Q: What surface of the target does the binder cover?

A: It covers a patch of beta strands and neighboring loops on an SSI family serine proteinase inhibitor from Streptosporangiaceae. Every structure here is a model, and every effect on binding is predicted from those models rather than measured.

Q: The target sequence is: MKARTKSLVVTVARGEAGTKPQRFALLSCSSALGTHPAPGKACPMLEKAGGDPANLQPDPAVACPMLFDPVTVTASGIWNDAYVRFEHTYGNACQLRAMTGAIFAF

The starting binder, a nanobody, is: EVQLVESGGGLVQPGGSLRLSCAASGYTSSIQLMGWYRQAPGKGREFVAAILRSGATNYADSVKGRFTISRDNSKNTVYLQMNSLRAEDTAVYYCAAFTLSGYARFYWGQGTQVTVSS

The predicted pose of the binder on its target:
């Protein structure tokens, strides 16, 4: 018996494109073989969003500077037999953390 | 199907260096990342280092600054340069490939022994 696959390769790149990421992790919510430093924080957030980072709920208590220092993140993988592909550019690292929590904190 | 062949393990003294290699063959276009995991006697398999096709890297905290992963895309080969080796680095080192082709899957090599002892 095997749990369904819940694994995403997540990347972070400076700038407005995700084509040359500086950092990545394998976020696995279905195995112990991931490389993400905090799957216990990231996986519950993804479960609530149905595996799609586009459905994440922002933390409304966080205030971020208006500084434009863009960061682009991607998530690609399989979540419960569905292919996931996500790319988004946030205006700065604070906005990234506020919108996505631990998912791209690596 | 992906096949992985490791090489480069051996016996070294503390403070020494080794370079591991892993060549991938088969349906390598499906590989999303390659990397290294290790398993010491009586312990589970633990992550060491991984690299994407783009060159982005990820390291376990215990090896940062001492180990460097690199990739030769023309040969589908990854390397692990291990410097400043310690007794706690003693383990069987496994090359791993992670694929996403309809489903997520890990492929493993047979492992290569690294022993660090005085």
């Amino acid at each position: 018996m095997k749990a369904r696959t819940k694994s995403l390769v997540v990347t972070v790149a400076r700038g407005e494109a995700g084509t040359k990421p500086q950092r990545f992790a394998l976020l696995s919510c279905s195995s112990a073989l991931g490389t993400h430093p905090a799957p216990g924080k990231a996986c519950p957030m993804l479960e609530k969003a149905g595996g799609d980072p586009a459905n994440l709920q922002p933390d409304p208590a966080v205030a971020c500077p208006m500084l434009f220092d863009p960061v682009t993140v991607t998530a690609s993988g399989i979540w419960n037999d569905a292919y996931v592909r996500f790319e988004h550019t946030y205006g700065n690292a604070c906005q990234l953390r506020a919108m996505t929590g631990a998912i791209f904190a690596f | 199907e992906v096949q992985l062949v490791e090489s480069g393990g051996g016996l070294v003294q503390p403070g020494g260096s080794l370079r591991l290699s892993c060549a991938a063959s088969g349906y390598t276009s499906s590989i999303q990342l390659m990397g290294w995991y290790r398993q010491a006697p009586g312990k589970g398999r633990e992550f060491v280092a991984a690299i994407l096709r783009s060159g982005a890297t990820n390291y376990a905290d215990s090896v940062k600054g001492r180990f460097t992963i690199s990739r030769d895309n023309s040969k589908n080969t990854v390397y692990l340069q291990m410097n400043s080796l310690r007794a706690e680095d003693t383990a069987v080192y496994y090359c791993a490939a992670f694929t996403l082709s309809g489903y997520a899957r890990f492929y493993w090599g047979q492992g290569t022994q690294v022993t660090v002892s005085s």

With each chain numbered sequentially, rather than by an antibody scheme, how do they meet?

A: The binder's CDR2 gathers around target Phe24. Binder Leu33, Phe98 and Phe106 rest on target Leu26, framework residues meet the loop carrying the target's own Leu33 and Thr35, and CDR3 reaches target Ile78 and Thr5. Each design is compared with its parent, the best design so far.

Q: What comes of changing alanine 56 to glycine in CDR2?

A: It is strongly disfavored by the calculation. Ala56 rests against target Pro21, whereas glycine only grazes that area, and binder Leu33 also loses target Leu26. Removing the methyl group probably costs packing and loosens the loop. The parent stays.

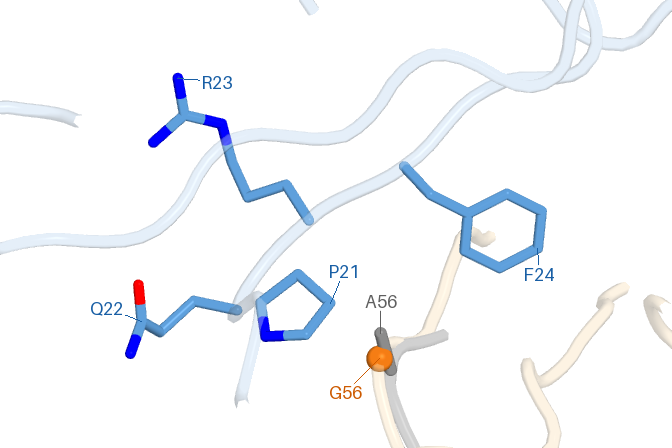
Alanine 56 to glycine, with the old side chain in gray, the new residue in orange and target Pro21, Gln22, Arg23 and Phe24 in blue. These views use one predicted model apiece and draw its polar contacts as dashes; some don't hold up in repeat predictions, and the text doesn't count them.

Q: And glycine 102 to serine, in CDR3?

A: This is predicted to be tolerated, with no gain, and is not kept. A faint contact with target Ile78 becomes one with Tyr83. The backbone of binder Ser101 gains a hydrogen bond to that tyrosine, perhaps offset by binder Leu33 leaving target Leu26.

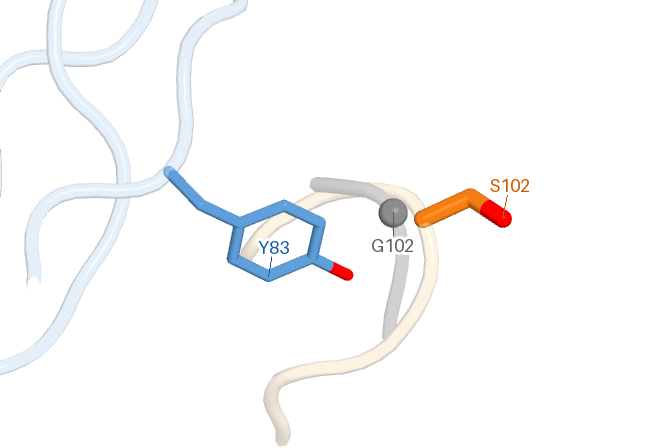
Glycine 102 to serine, beside target Tyr83.

Q: What about threonine 57 to valine with asparagine 58 to leucine, in CDR2?

A: The design is far inferior by the score, and the model cannot place it reliably. In the parent, Thr57 hardly meets the target, but Asn58 lies against target Phe24 and hydrogen-bonds to its backbone and to Thr35. Leucine's side chain cannot make those bonds, a likely cause, though neither change is isolated.

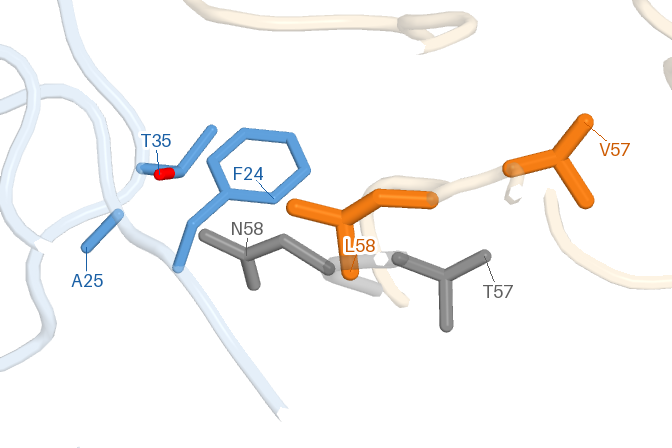
Asparagine 58 to leucine and threonine 57 to valine, with target Phe24, Ala25 and Thr35.

Q: How does isoleucine 51 to valine fare with alanine 56 to valine, in the same loop?

A: The calculation disfavors the pair. Position 51 only brushes target Phe24 either way. Val56 keeps target Pro21 and adds Arg23 and Phe24, but binder Ala50 and Leu33 lose their packing, so a local gain may come at a wider cost.

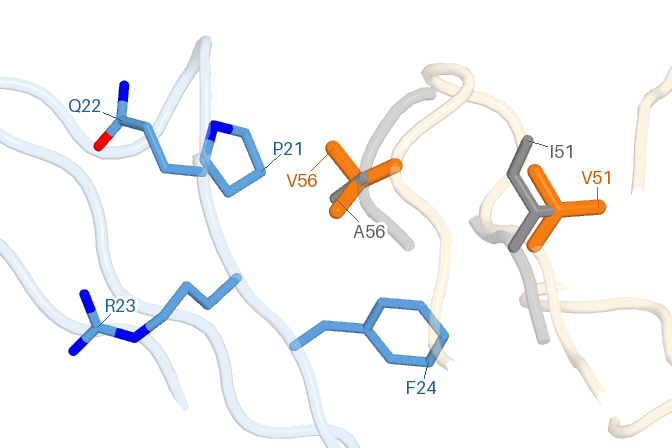
Alanine 56 to valine and isoleucine 51 to valine, with target Pro21 through Phe24.

Q: And glutamine 32 to leucine in CDR1, with tyrosine 103 to glycine in CDR3?

A: This design is superior by the score and becomes the parent. Gln32 only skims target Val9, while Leu32 settles on Val9 and Ser76. Position 103 stays peripheral. Binder Phe98 gains target Ser7, and binder Leu100 gains packing and a backbone hydrogen bond with target Tyr83, although binder Leu33 loses target Leu26. Both a nonpolar match for the valine and a more flexible CDR3 may contribute.

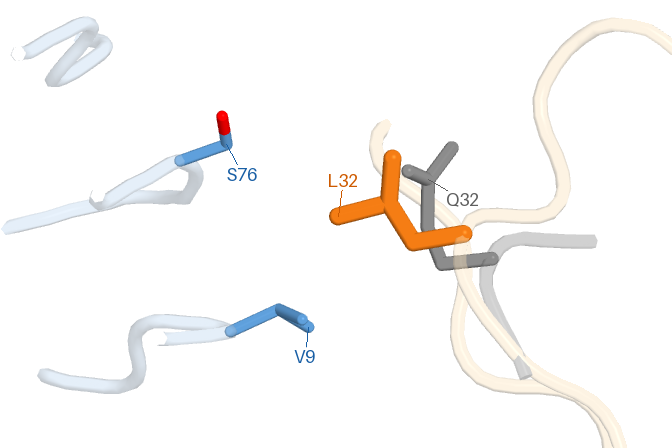
Glutamine 32 to leucine, with target Val9 and Ser76.

Q: What does phenylalanine 106 to tryptophan do in CDR3?

A: It is predicted to be damaging and is dropped. Either ring lies on target Leu26 and Leu33, and binder Ala104 even gains target Thr5, so the contacts do not explain the decline.

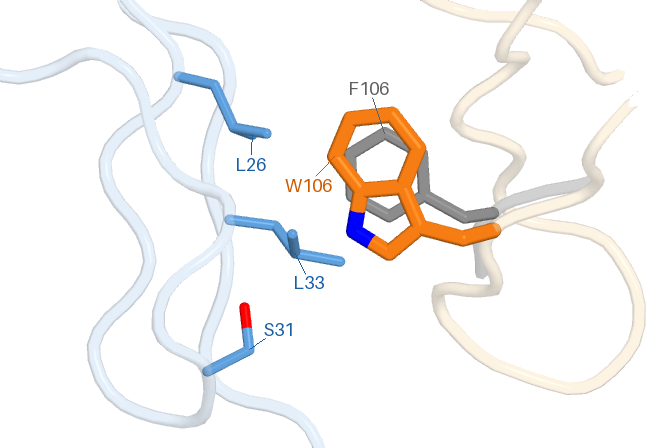
Phenylalanine 106 to tryptophan, with target Leu26, Ser31 and Leu33.

Q: Suppose alanine 56 to methionine accompanies phenylalanine 106 to tryptophan?

A: That is heavily disfavored by the calculation, with no dependable binding arrangement. It fares worse than tryptophan alone, suggesting that, in this combination, the long methionine fits poorly where alanine meets target Phe24.

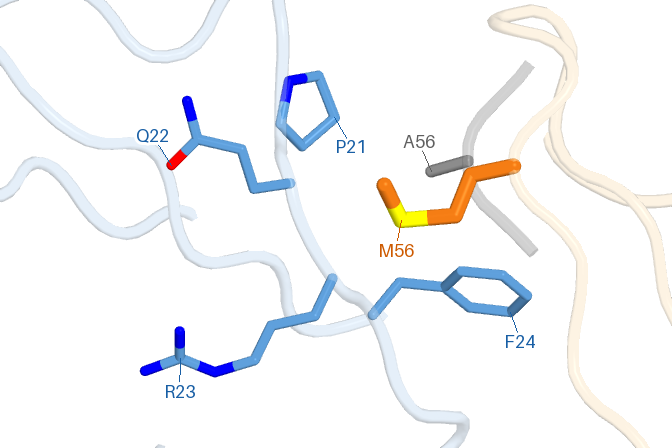
Alanine 56 to methionine, with target Pro21 through Phe24.

Q: And alanine 56 to leucine with phenylalanine 106 to tyrosine?

A: The design is about level by the score, so the parent stays. Leu56 spreads from target Phe24 back to Pro21. Tyr106 keeps both target leucines and hydrogen-bonds to Ser7, while binder Leu52 gains target Val9. The extra contacts bring no predicted benefit, for no evident reason.

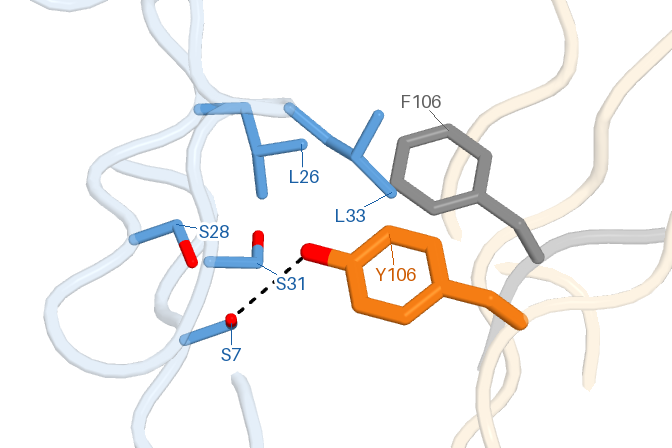
Phenylalanine 106 to tyrosine, with target Ser7, Leu26 and Leu33.

Q: What about alanine 50 to serine with asparagine 58 to methionine, in CDR2?

A: The pair is predicted to be very damaging, and its placement is uncertain. Both parent residues sit against target Phe24. Serine adds polarity beside that ring, and methionine cannot reproduce asparagine's hydrogen bonds. Either could matter, though this is the second steep decline involving Asn58.

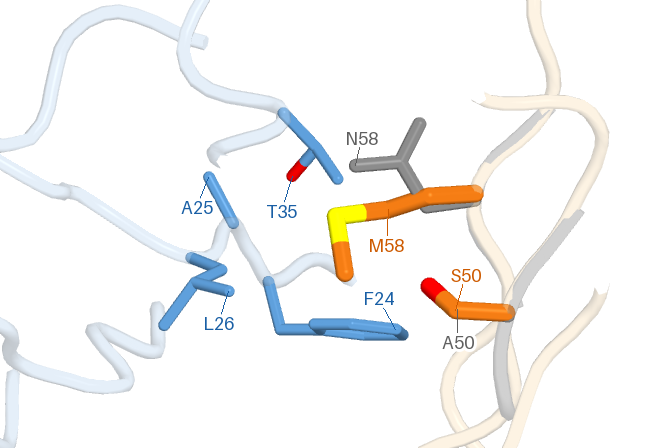
Asparagine 58 to methionine and alanine 50 to serine, laid onto the parent's pose near target Phe24 and Thr35.

Q: How does alanine 104 to glycine fare, in CDR3?

A: The calculation favors it, and it is carried forward. Alanine's contact with target Ile78 gives way to hydrogen bonds from the backbones of Gly103 and Gly104 to target Thr5. Binder Leu52 gains target Val9, while binder Leu100 loses its hydrogen bond to target Tyr83. Glycine's freedom probably lets the loop turn its backbone toward the threonine.

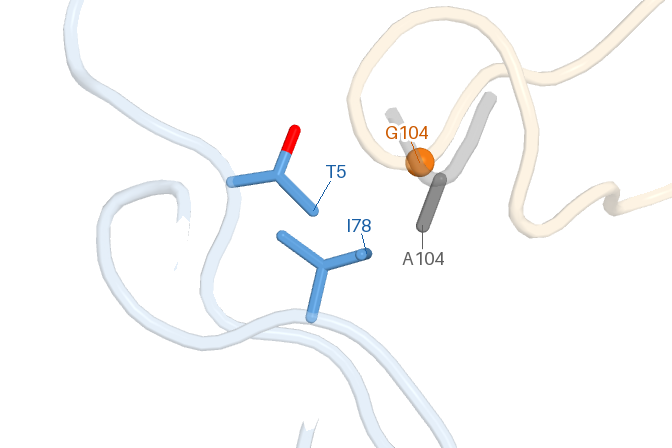
Alanine 104 to glycine, with target Thr5 and Ile78.

Q: And leucine 32 to asparagine, in CDR1?

A: By the score, it is far inferior. Leucine covers target Val9 and Ser76, but asparagine scarcely reaches Val9. Binder Leu52, Phe98 and Leu100 each lose a contact too. Since the two side chains are similar in size, this single change suggests that nonpolar character matters here.

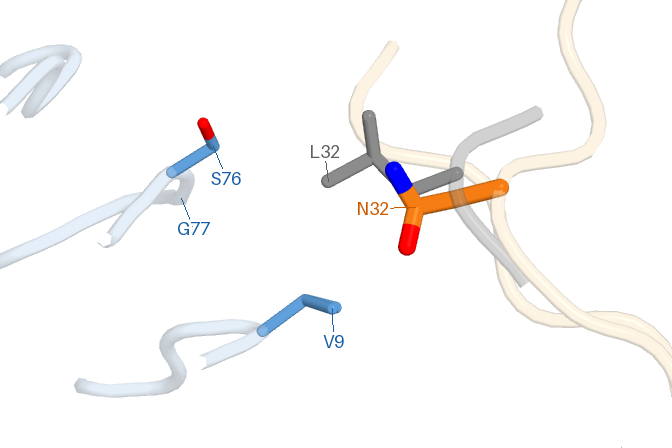
Leucine 32 to asparagine, with target Val9, Ser76 and Gly77.

Q: What comes of leucine 33 to methionine in CDR1, with alanine 56 to valine?

A: Together they are predicted to be advantageous, giving a new parent. Met33 keeps leucine's contact with target Phe24 and also reaches Leu26. Val56 adds target Gln22 and Arg23 to alanine's Pro21 and Phe24. Flexible methionine may bridge the two hydrophobic residues better. Val56 also appears in a disfavored pair, so its value may depend on context, and neither change earns sole credit.

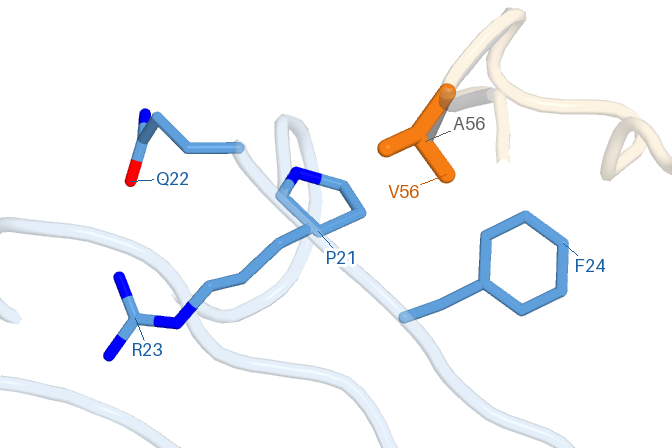
Alanine 56 to valine, with target Pro21 through Phe24.

Q: What about phenylalanine 98 to lysine with phenylalanine 106 to tyrosine, in CDR3?

A: The calculation strongly disfavors this design and finds no trustworthy pose. Phe98 lies across target Ser7, Val9 and Leu26, and Phe106 across target Leu26 and Leu33. Because Tyr106 is tolerated in another pairing, the likelier cause is lysine's charge on a largely nonpolar patch.

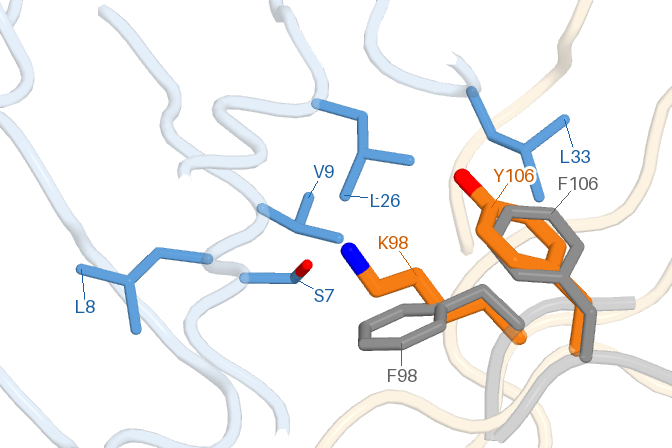
Phenylalanine 98 to lysine and phenylalanine 106 to tyrosine, laid onto the parent's pose near target Ser7, Val9, Leu26 and Leu33.

Q: And phenylalanine 98 to leucine with phenylalanine 106 to glutamate?

A: They are predicted to be severely damaging. Leu98 keeps target Ser7 and Leu26 but misses Val9. Glu106 trades both target leucines for a hydrogen bond to Ser31, and binder Val56 loses target Gln22. The polar bond seems a poor substitute for the lost aromatic packing.

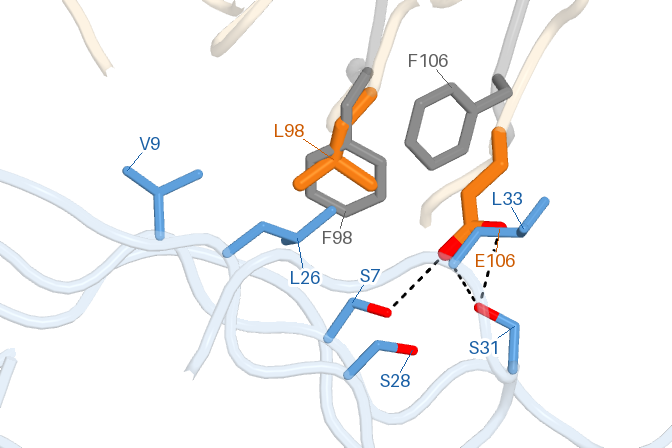
Phenylalanine 98 to leucine and phenylalanine 106 to glutamate, with target Val9, Leu26, Ser31 and Leu33.

Q: How about isoleucine 51 to glutamine with threonine 57 to alanine, in CDR2?

A: The pair is predicted to be tolerated but no better, so it is not kept. Both positions only graze target Phe24 before and after, which may explain the indifference, although binder Ala50 slips off that ring.

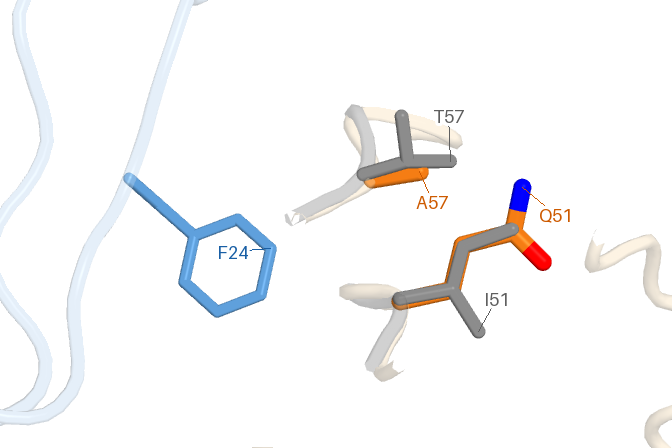
Isoleucine 51 to glutamine and threonine 57 to alanine, with target Phe24.

Q: And leucine 52 to tyrosine in CDR2, with glycine 104 to asparagine in CDR3?

A: This design is far inferior by the score and cannot be positioned with confidence. In the parent, Leu52 fits against target Val9 and Phe24, and the Gly104 backbone bonds to target Thr5. Tyrosine may crowd the first site, or asparagine may restrict the loop at the second.

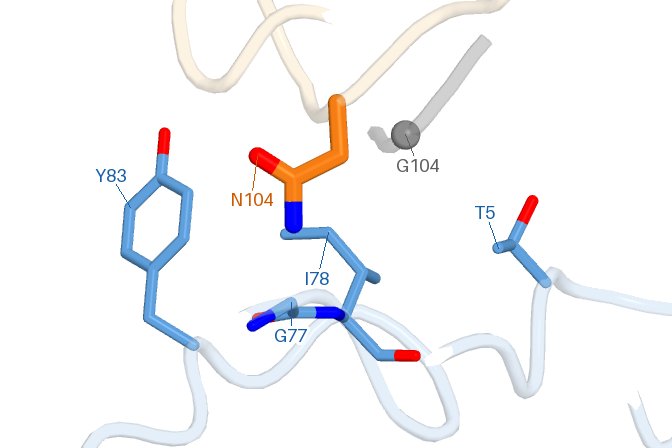
Glycine 104 to asparagine, laid onto the parent's pose near target Thr5, Ile78 and Tyr83.

Q: Which design is best overall?

A: It combines glutamine 32 to leucine, leucine 33 to methionine, alanine 56 to valine, tyrosine 103 to glycine and alanine 104 to glycine. It is far superior to the start by the score, and its predicted interface is confident.

Its sequence is: EVQLVESGGGLVQPGGSLRLSCAASGYTSSILMMGWYRQAPGKGREFVAAILRSGVTNYADSVKGRFTISRDNSKNTVYLQMNSLRAEDTAVYYCAAFTLSGGGRFYWGQGTQVTVSS

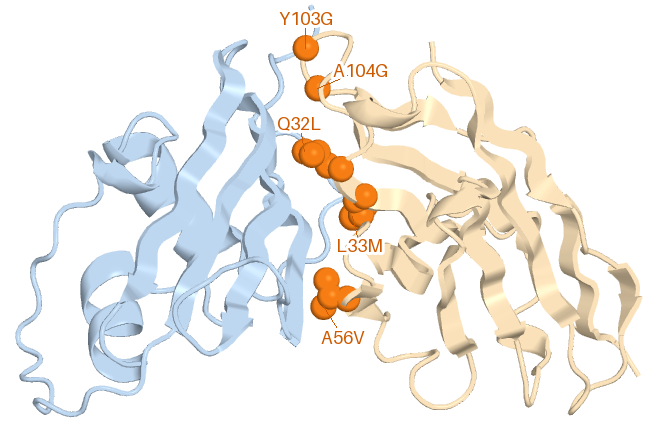
The final complex, with the target pale blue, the binder pale orange and side chains that differ from the start as orange spheres.

Q: What does this target want from a binder?

A: The predictions favor nonpolar cover over target Val9, Phe24, Leu26 and Leu33, supplied by binder Leu32, Met33, Ala50, Leu52 and the rings of Phe98 and Phe106. Binder Val56 and Leu100 extend that cover, while framework Tyr37, Phe47 and Trp108, never varied, meet the target loop. The favored polar features are binder Asn58, bonding to target Thr35 and the Phe24 backbone, and glycines at 103 and 104, offering their backbones to target Thr5.

The predictions argue against asparagine at binder position 32, glycine at 56 and tryptophan at 106. Less directly, through paired changes, they also discourage replacing Asn58 with a nonpolar residue or putting charge at 98 or 106.